A tyrosine, flanked by an isoleucine and an arginine, sits where a strand gives way to a loop in the bacterial UPF0125 protein NCTC1659_02169. This protein is the target of a 65-residue minibinder with two helices.

Target sequence: MINIEIAYALPDKYYLKKLQVEEGTIIQAAIFQSGILQEFTEIDLRENKVGIFSRPAKLTDTVNKGDRIEIYRPLFADPKEIRRKRAEQQQKELEEQKKAEKSAKKLAKQTALSSQQSISSQE

Starting binder sequence: DDDDDDEEIELLFNRALVLAIRIIEDIDKILGKNGNGKFGEIFKKKLFIIVYQIAEKIMLAFLLQ

Modelled complex:
């Protein structure tokens, strides 16, 4: 029997449990033996990635004495979708800046023309 | 290529959370030495929520560049 730990973090709580498993036990079996899947029904080993000491691991990898199995929560938002929305917002801000700059140039030109006309009319 | 970077950032986020769990549990052992642990559960929960929120914001900042 070997001693291992299982850790799982959520936004509002965390799970850390020590358990004993036989040598040669794979990560999947250790997770089943721990009972964590009954406490956290949202965990799906087909969806949730796992690791050992912050290194990615496969469910079929064997555990060693003193290992900490880590179950990772999926990102709540798709990173590619977040990047796309960010790029769209930056493009909109750039277009608004160009529009404001063009309007400022138009106003400056109009002001300069009015001043030129006023100078000419003073005589 | 972008998928590999996203996986590495996600692993860094998860590493930080696991380290925070260890730190919180170590602090709880120190504070709970006086016997009954009444303080520890509320404090651990509040501290973990704060650490999670900070780590998530940092991870999202890396993903968004």
């Amino acid at each position: 029997m070997i001693n291992i730990e299982i850790a799982y973090a959520l936004p509002d709580k965390y799970y850390l449990k020590k358990l004993q498993v036989e040598e040669g036990t794979i990560i999947q079996a250790a997770i089943f033996q721990s009972g964590i899947l009954q406490e956290f029904t949202e965990i799906d080993l087909r969806e949730n990635k796992v690791g050992i000491f912050s290194r990615p691991a496969k469910l079929t990898d064997t555990v060693n004495k003193g290992d900490r199995i880590e179950i990772y929560r999926p990102l709540f938002a798709d990173p590619k979708e977040i990047r796309r929305k960010r790029a769209e917002q930056q493009q909109k801000e750039l277009e608004e800046q160009k529009k404001a700059e063009k309007s400022a140039k138009k106003l400056a030109k109009q002001t300069a023309l009015s001043s030129q006309q006023s100078i000419s009319s003073q005589e | 290529d972008d998928d590999d970077d996203d996986e590495e950032i996600e692993l860094l986020f998860n590493r930080a959370l696991v380290l925070a769990i260890r730190i919180i549990e170590d602090i709880d052992k120190i504070l709970g030495k006086n016997g009954n642990g009444k303080f520890g559960e509320i404090f651990k929960k509040k501290l973990f929520i704060i650490v999670y929120q900070i780590a998530e914001k940092i991870m999202l900042a890396f993903l968004l560049q």

Every structure and every verdict on binding here is computed, not measured. Each candidate carries one edit to the template, the best design so far, and replaces it only if predicted to bind better. The first template is the starting binder, which cannot be placed on the target with confidence.

With p.Asp3Glu, the complex is predicted to form about as readily as before. The edit lengthens an acidic side chain near the start of the binder's first helix and keeps its charge. Neither version settles into a reliable position, so there are no contacts to compare, and the template stays.

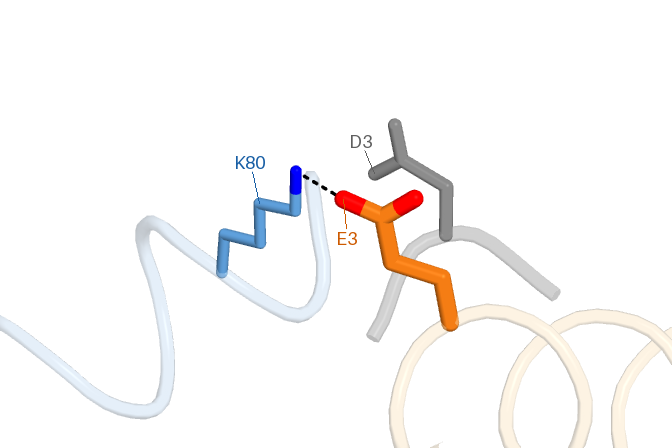
Close-up of p.Asp3Glu, with the old side chain in gray, the new one in orange and target Lys80 in blue. Dashes in these pictures mark polar contacts in a single prediction; some don't hold up in repeat predictions, and the text doesn't count them.

For p.Val18Met, predicted binding moves upward. The binder now takes a defined position, with Met18 of its first helix resting against target Ala7, Glu70 and Tyr72. Valine is short and branches close to the backbone, whereas methionine is longer, flexible and more at home in a helix, so it plausibly reaches a surface that valine cannot. This candidate becomes the template.

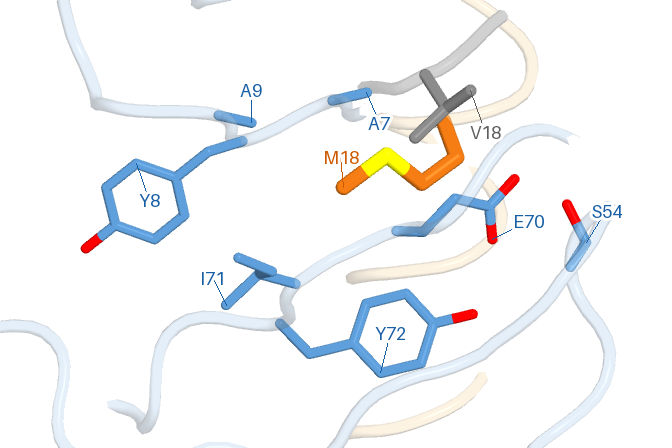
The p.Val18Met edit among target residues including Ala7, Glu70 and Tyr72.

Set against the template, p.Met59Leu is computed to be equivalent. In the binder's second helix, methionine lies against target Leu75, and leucine touches both Leu75 and Phe76. Either hydrophobic side chain appears to suit this greasy stretch of loop, and the added contact brings no evident benefit. Met59 remains.

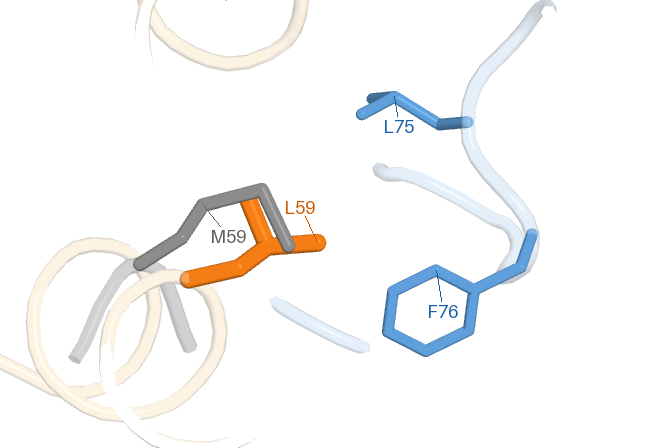
The p.Met59Leu edit with target Leu75 and Phe76.

According to the prediction, p.Asp3Tyr makes the binder no better or worse at holding the target. Trading a small acid for an aromatic ring is a big chemical change, but neither residue keeps a lasting contact with the target, which probably explains the indifference. The edit is dropped.

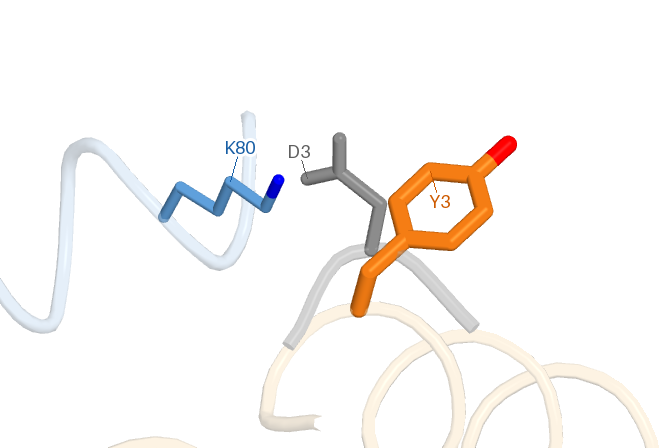
The p.Asp3Tyr edit with target Lys80.

The p.Lys45Arg candidate is expected to bind much as the template does. Lysine, in the binder's second helix, only grazes target Asp12, while arginine forms a salt bridge with that residue and a hydrogen bond to its backbone. The cost of pulling charged groups away from water may cancel what these bonds offer. Lys45 stays.

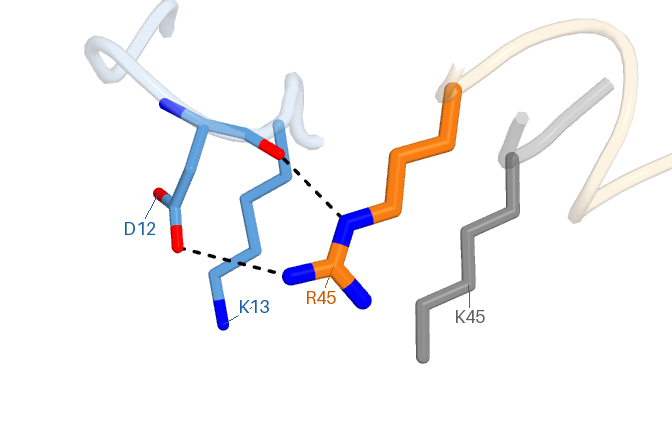
The p.Lys45Arg edit with target Asp12 and Lys13.

With p.Leu64Ala, the binder's modelled hold on the target is essentially unchanged. Leucine, at the end of the second helix, leans on target Ile82, whereas the smaller alanine just brushes Ile82, Arg83 and Arg86 on the target's helix. The leucine's bulk seems dispensable, but without a gain the template is left as it is.

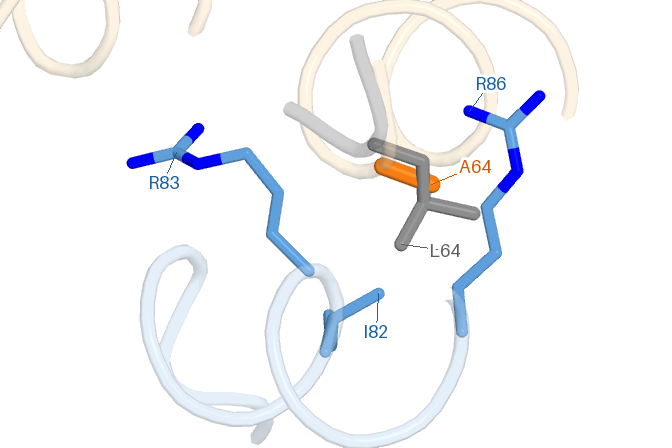
The p.Leu64Ala edit with target Ile82, Arg83 and Arg86.

After p.Phe48Leu, the complex is predicted to form less readily. Phe48, in the binder's second helix, nestles against target Ala9, Lys13 and Tyr14, and with leucine the binder can no longer be placed reliably. Leucine is hydrophobic too, which suggests that this patch needs the size or flat face of the ring. Phe48 is retained.

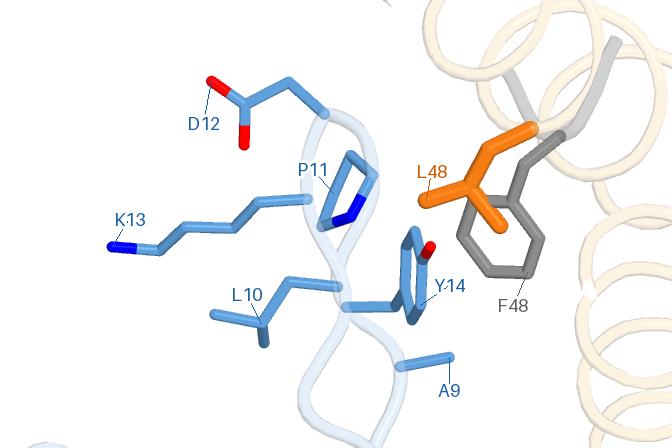
The p.Phe48Leu edit with the target stretch from Ala9 to Tyr14.

The edit p.Tyr52Met sends predicted binding downward. One helical turn beyond binder Phe48, Tyr52 covers target Leu10 and Pro11 and makes a hydrogen bond to target Arg73. Methionine has neither a ring to lay against proline nor a hydroxyl, and the binder's position becomes uncertain. Either loss could be responsible, and the template keeps its tyrosine.

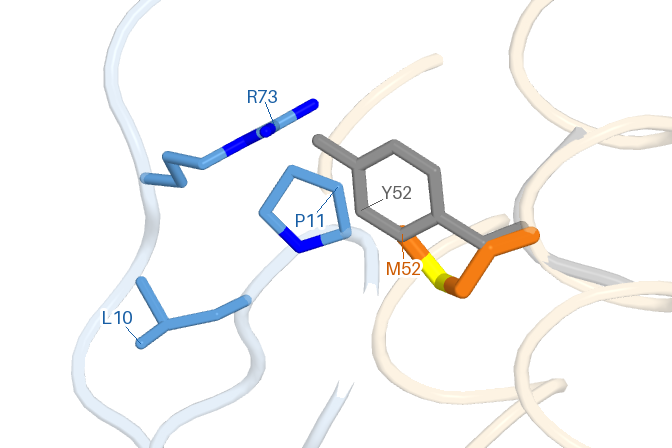
The p.Tyr52Met edit with target Leu10, Pro11 and Arg73.

Compared with the template, p.Asp6Asn comes out level in the prediction. Removing this charge from the first helix breaks a salt bridge with target Arg83, and asparagine finds no regular partner. Elsewhere, binder Glu10 gains contact with target Pro74. The bridge may be worth little, or the new contact may offset its loss. Asp6 stays.

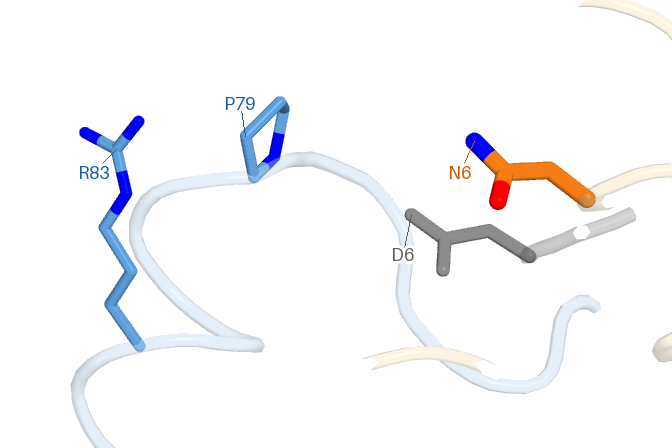
The p.Asp6Asn edit with target Pro79 and Arg83.

Tried again, now alongside Met18, p.Asp3Glu leaves the binder's predicted ability to hold the target about the same. This time the complex is defined well enough to inspect, and neither acid engages the target consistently. Binder position 3 appears to lie outside the interface, and the edit is not kept.

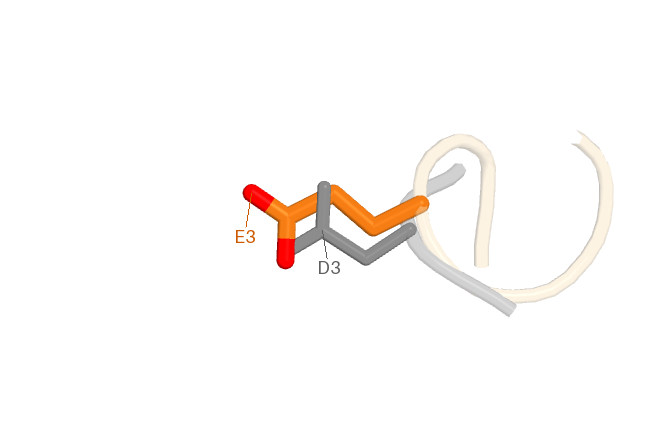
The p.Asp3Glu edit, with the old binder laid onto the new pose and no target residue near enough to draw.

The p.Glu10Asn candidate is predicted to be a stronger binder than the template. Both side chains reach from the first helix to target Leu75, but asparagine adds a hydrogen bond to the backbone of target Arg73, and binder Asn14 now lies against that arginine. A short, neutral amide can both donate and accept hydrogen bonds, which may suit this loop's backbone better than a carboxylate does. The edit joins Met18 in the template.

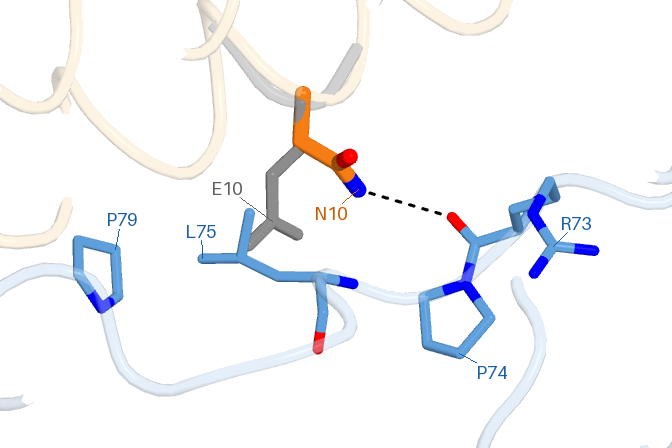
The p.Glu10Asn edit with target Arg73, Pro74, Leu75 and Pro79.

With p.Met18His, the computed grip on the target neither tightens nor loosens. Histidine keeps methionine's contacts with target Ala7, Glu70 and Tyr72, adds Tyr8, and forms a hydrogen bond to the backbone of Ile71. Binder Glu56 also meets target Phe76. Both side chains extend farther than valine, so reach may be what counts, with histidine's extra bond perhaps only paying for the burial of a polar ring. Met18 remains.

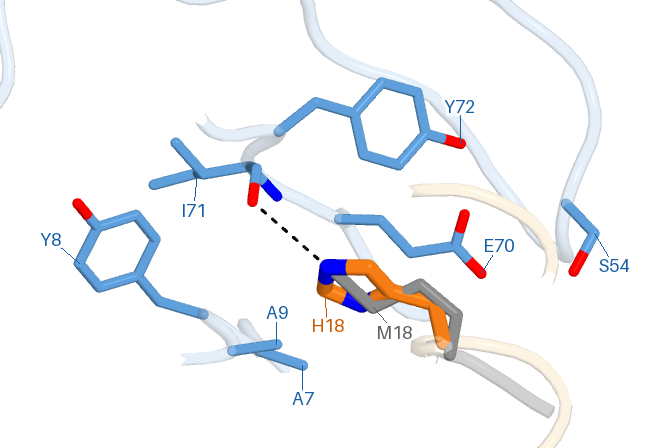
The p.Met18His edit among target residues including Ala7, Tyr8, Glu70, Ile71 and Tyr72.

With p.Tyr52Leu, the complex is expected to form far less readily. In the template, the tyrosine fits against target Leu10, Pro11 and Arg73 and is hydrogen bonded to the arginine, while the leucine version has no dependable placement. Since methionine also falls short here, hydrophobic character alone seems insufficient at this position. Tyr52 stays.

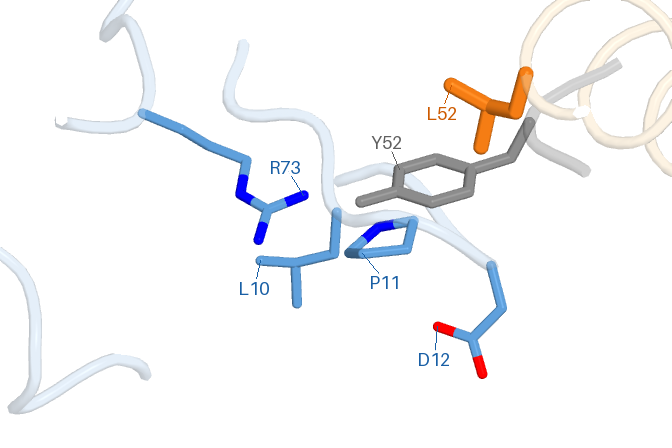
The p.Tyr52Leu edit with target Leu10, Pro11, Asp12 and Arg73.

When p.Leu64Ala is applied to the present template, predicted binding rises. Leucine's packing against target Ile82 and Arg83 gives way to a hydrogen bond from the alanine's backbone to target Arg86. Binder Glu56 gains contact with target Phe76 and binder Leu63 with target Ile82, although binder Asn14 stops resting against target Arg73. The smaller residue may let the helix end seat differently. Only Asn10 distinguishes this template from the one in which the edit was neutral, so an edit's value appears to depend on its background. Ala64 is carried forward.

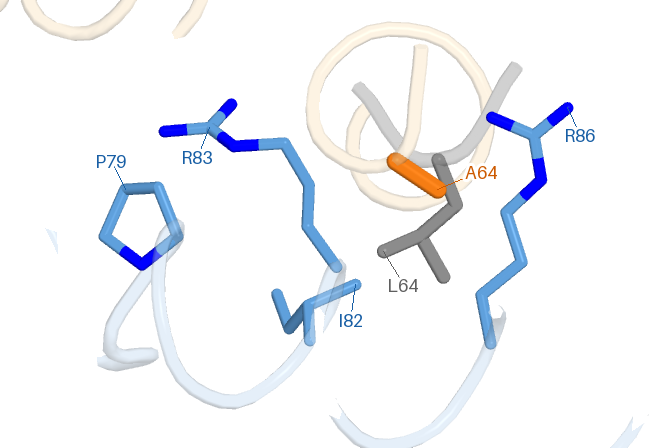
The p.Leu64Ala edit with target Pro79, Ile82, Arg83 and Arg86.

Next to the template, p.Asn10Tyr is computed to bind worse. Locally the tyrosine looks comfortable, forming hydrogen bonds to the backbone of target Arg73 and Pro74 while still touching Leu75. However, binder Leu11 loses contact with target Tyr72, and binder Asn14 loses its bond to the backbone of target Arg73. The bulky ring probably gains its contacts at its neighbours' expense, a reason always to look beyond the edited residue. Asn10 is retained.

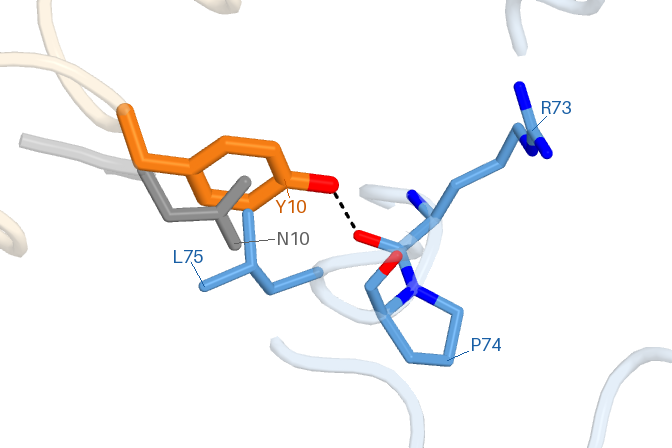
The p.Asn10Tyr edit with target Arg73, Pro74 and Leu75.

In the prediction, p.Asn14Gln makes the binder better at holding the target. Like asparagine, this first-helix glutamine touches target Tyr72 and forms a hydrogen bond to the backbone of Arg73, but it also lies against the arginine. Binder Glu7 gains a salt bridge with target Lys49, and binder Leu63 reaches target Leu75. The extra methylene seems to improve the fit while preserving the amide's bond. This candidate becomes the template.

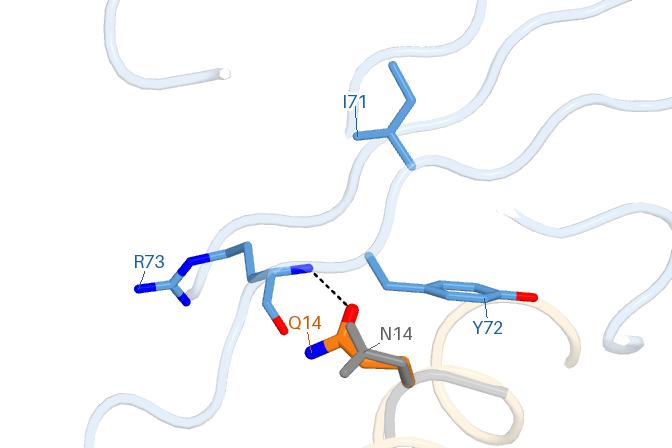
The p.Asn14Gln edit with target Ile71, Tyr72 and Arg73.

The p.Arg15Phe candidate is modelled as a stronger binder than the template. Arginine, in the first helix, touches target Ser54 and bonds to its backbone. Phenylalanine gives up that hydrogen bond but spreads across target Ser54, Pro56 and Tyr72, and binder Ile24 gains contact with target Tyr14. A surface of proline and tyrosine rings likely suits an aromatic partner better than a flexible, charged one. Phe15 enters the template.

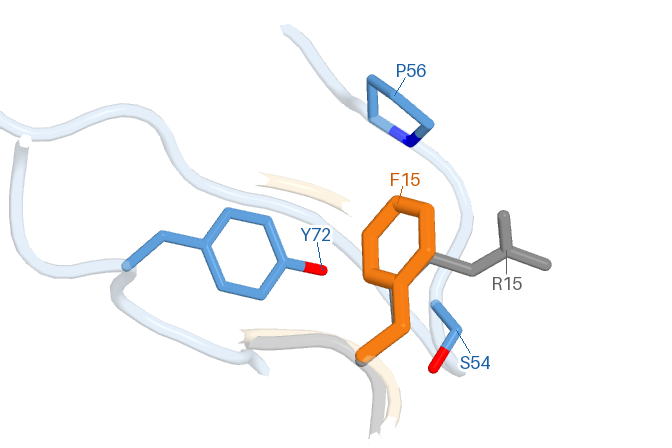
The p.Arg15Phe edit with target Ser54, Pro56 and Tyr72.

With p.Lys45Arg on this template, the predicted hold is about the same. Arginine again replaces a glancing contact with a salt bridge to target Asp12 and a hydrogen bond to its backbone. The contacts alone do not explain why this brings no gain in either background. Lys45 stays.

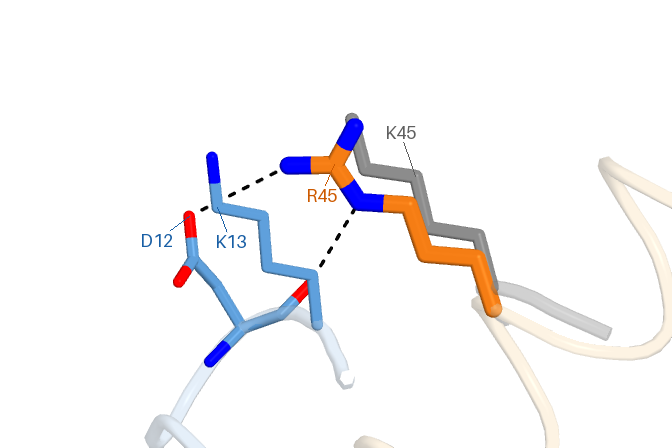
The p.Lys45Arg edit beside target Asp12 and Lys13.

The best design overall is p.Glu10Asn/p.Asn14Gln/p.Arg15Phe/p.Val18Met/p.Leu64Ala. It is predicted to bind far better than the starting binder, and its interface is modelled with confidence.

Final binder sequence: DDDDDDEEINLLFQFALMLAIRIIEDIDKILGKNGNGKFGEIFKKKLFIIVYQIAEKIMLAFLAQ

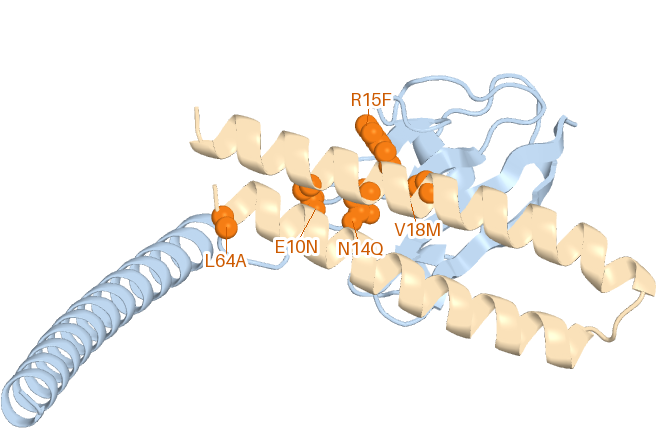
The whole final complex, with the target in pale blue, the binder in pale orange and the side chains that differ from the start as orange spheres.

Against this target, the predictions favor a first helix fitted around target Tyr72 and the backbone of Arg73. That means neutral amides at binder positions 10 and 14, asparagine and glutamine respectively, an aromatic ring at 15, and a side chain with more reach than valine at 18, where methionine and histidine serve about equally.

On the second helix, the predictions favor keeping Phe48 against target Ala9, Lys13 and Tyr14, and Tyr52 against target Leu10, Pro11 and Arg73. Binder position 59 accepts methionine or leucine beside target Leu75. Alanine is preferred to leucine at binder position 64 once Asn10 is present, with neighbouring Leu63 lying against the target's helix.

The changes to avoid are aliphatic replacements for the rings at binder positions 48 and 52, and a bulky ring at 10. Edits at position 3, or making and breaking salt bridges at positions 45 and 6, do little to predicted binding. A new contact is most promising when its side chain suits the local surface and leaves the neighbouring hydrogen bonds to the target's backbone intact.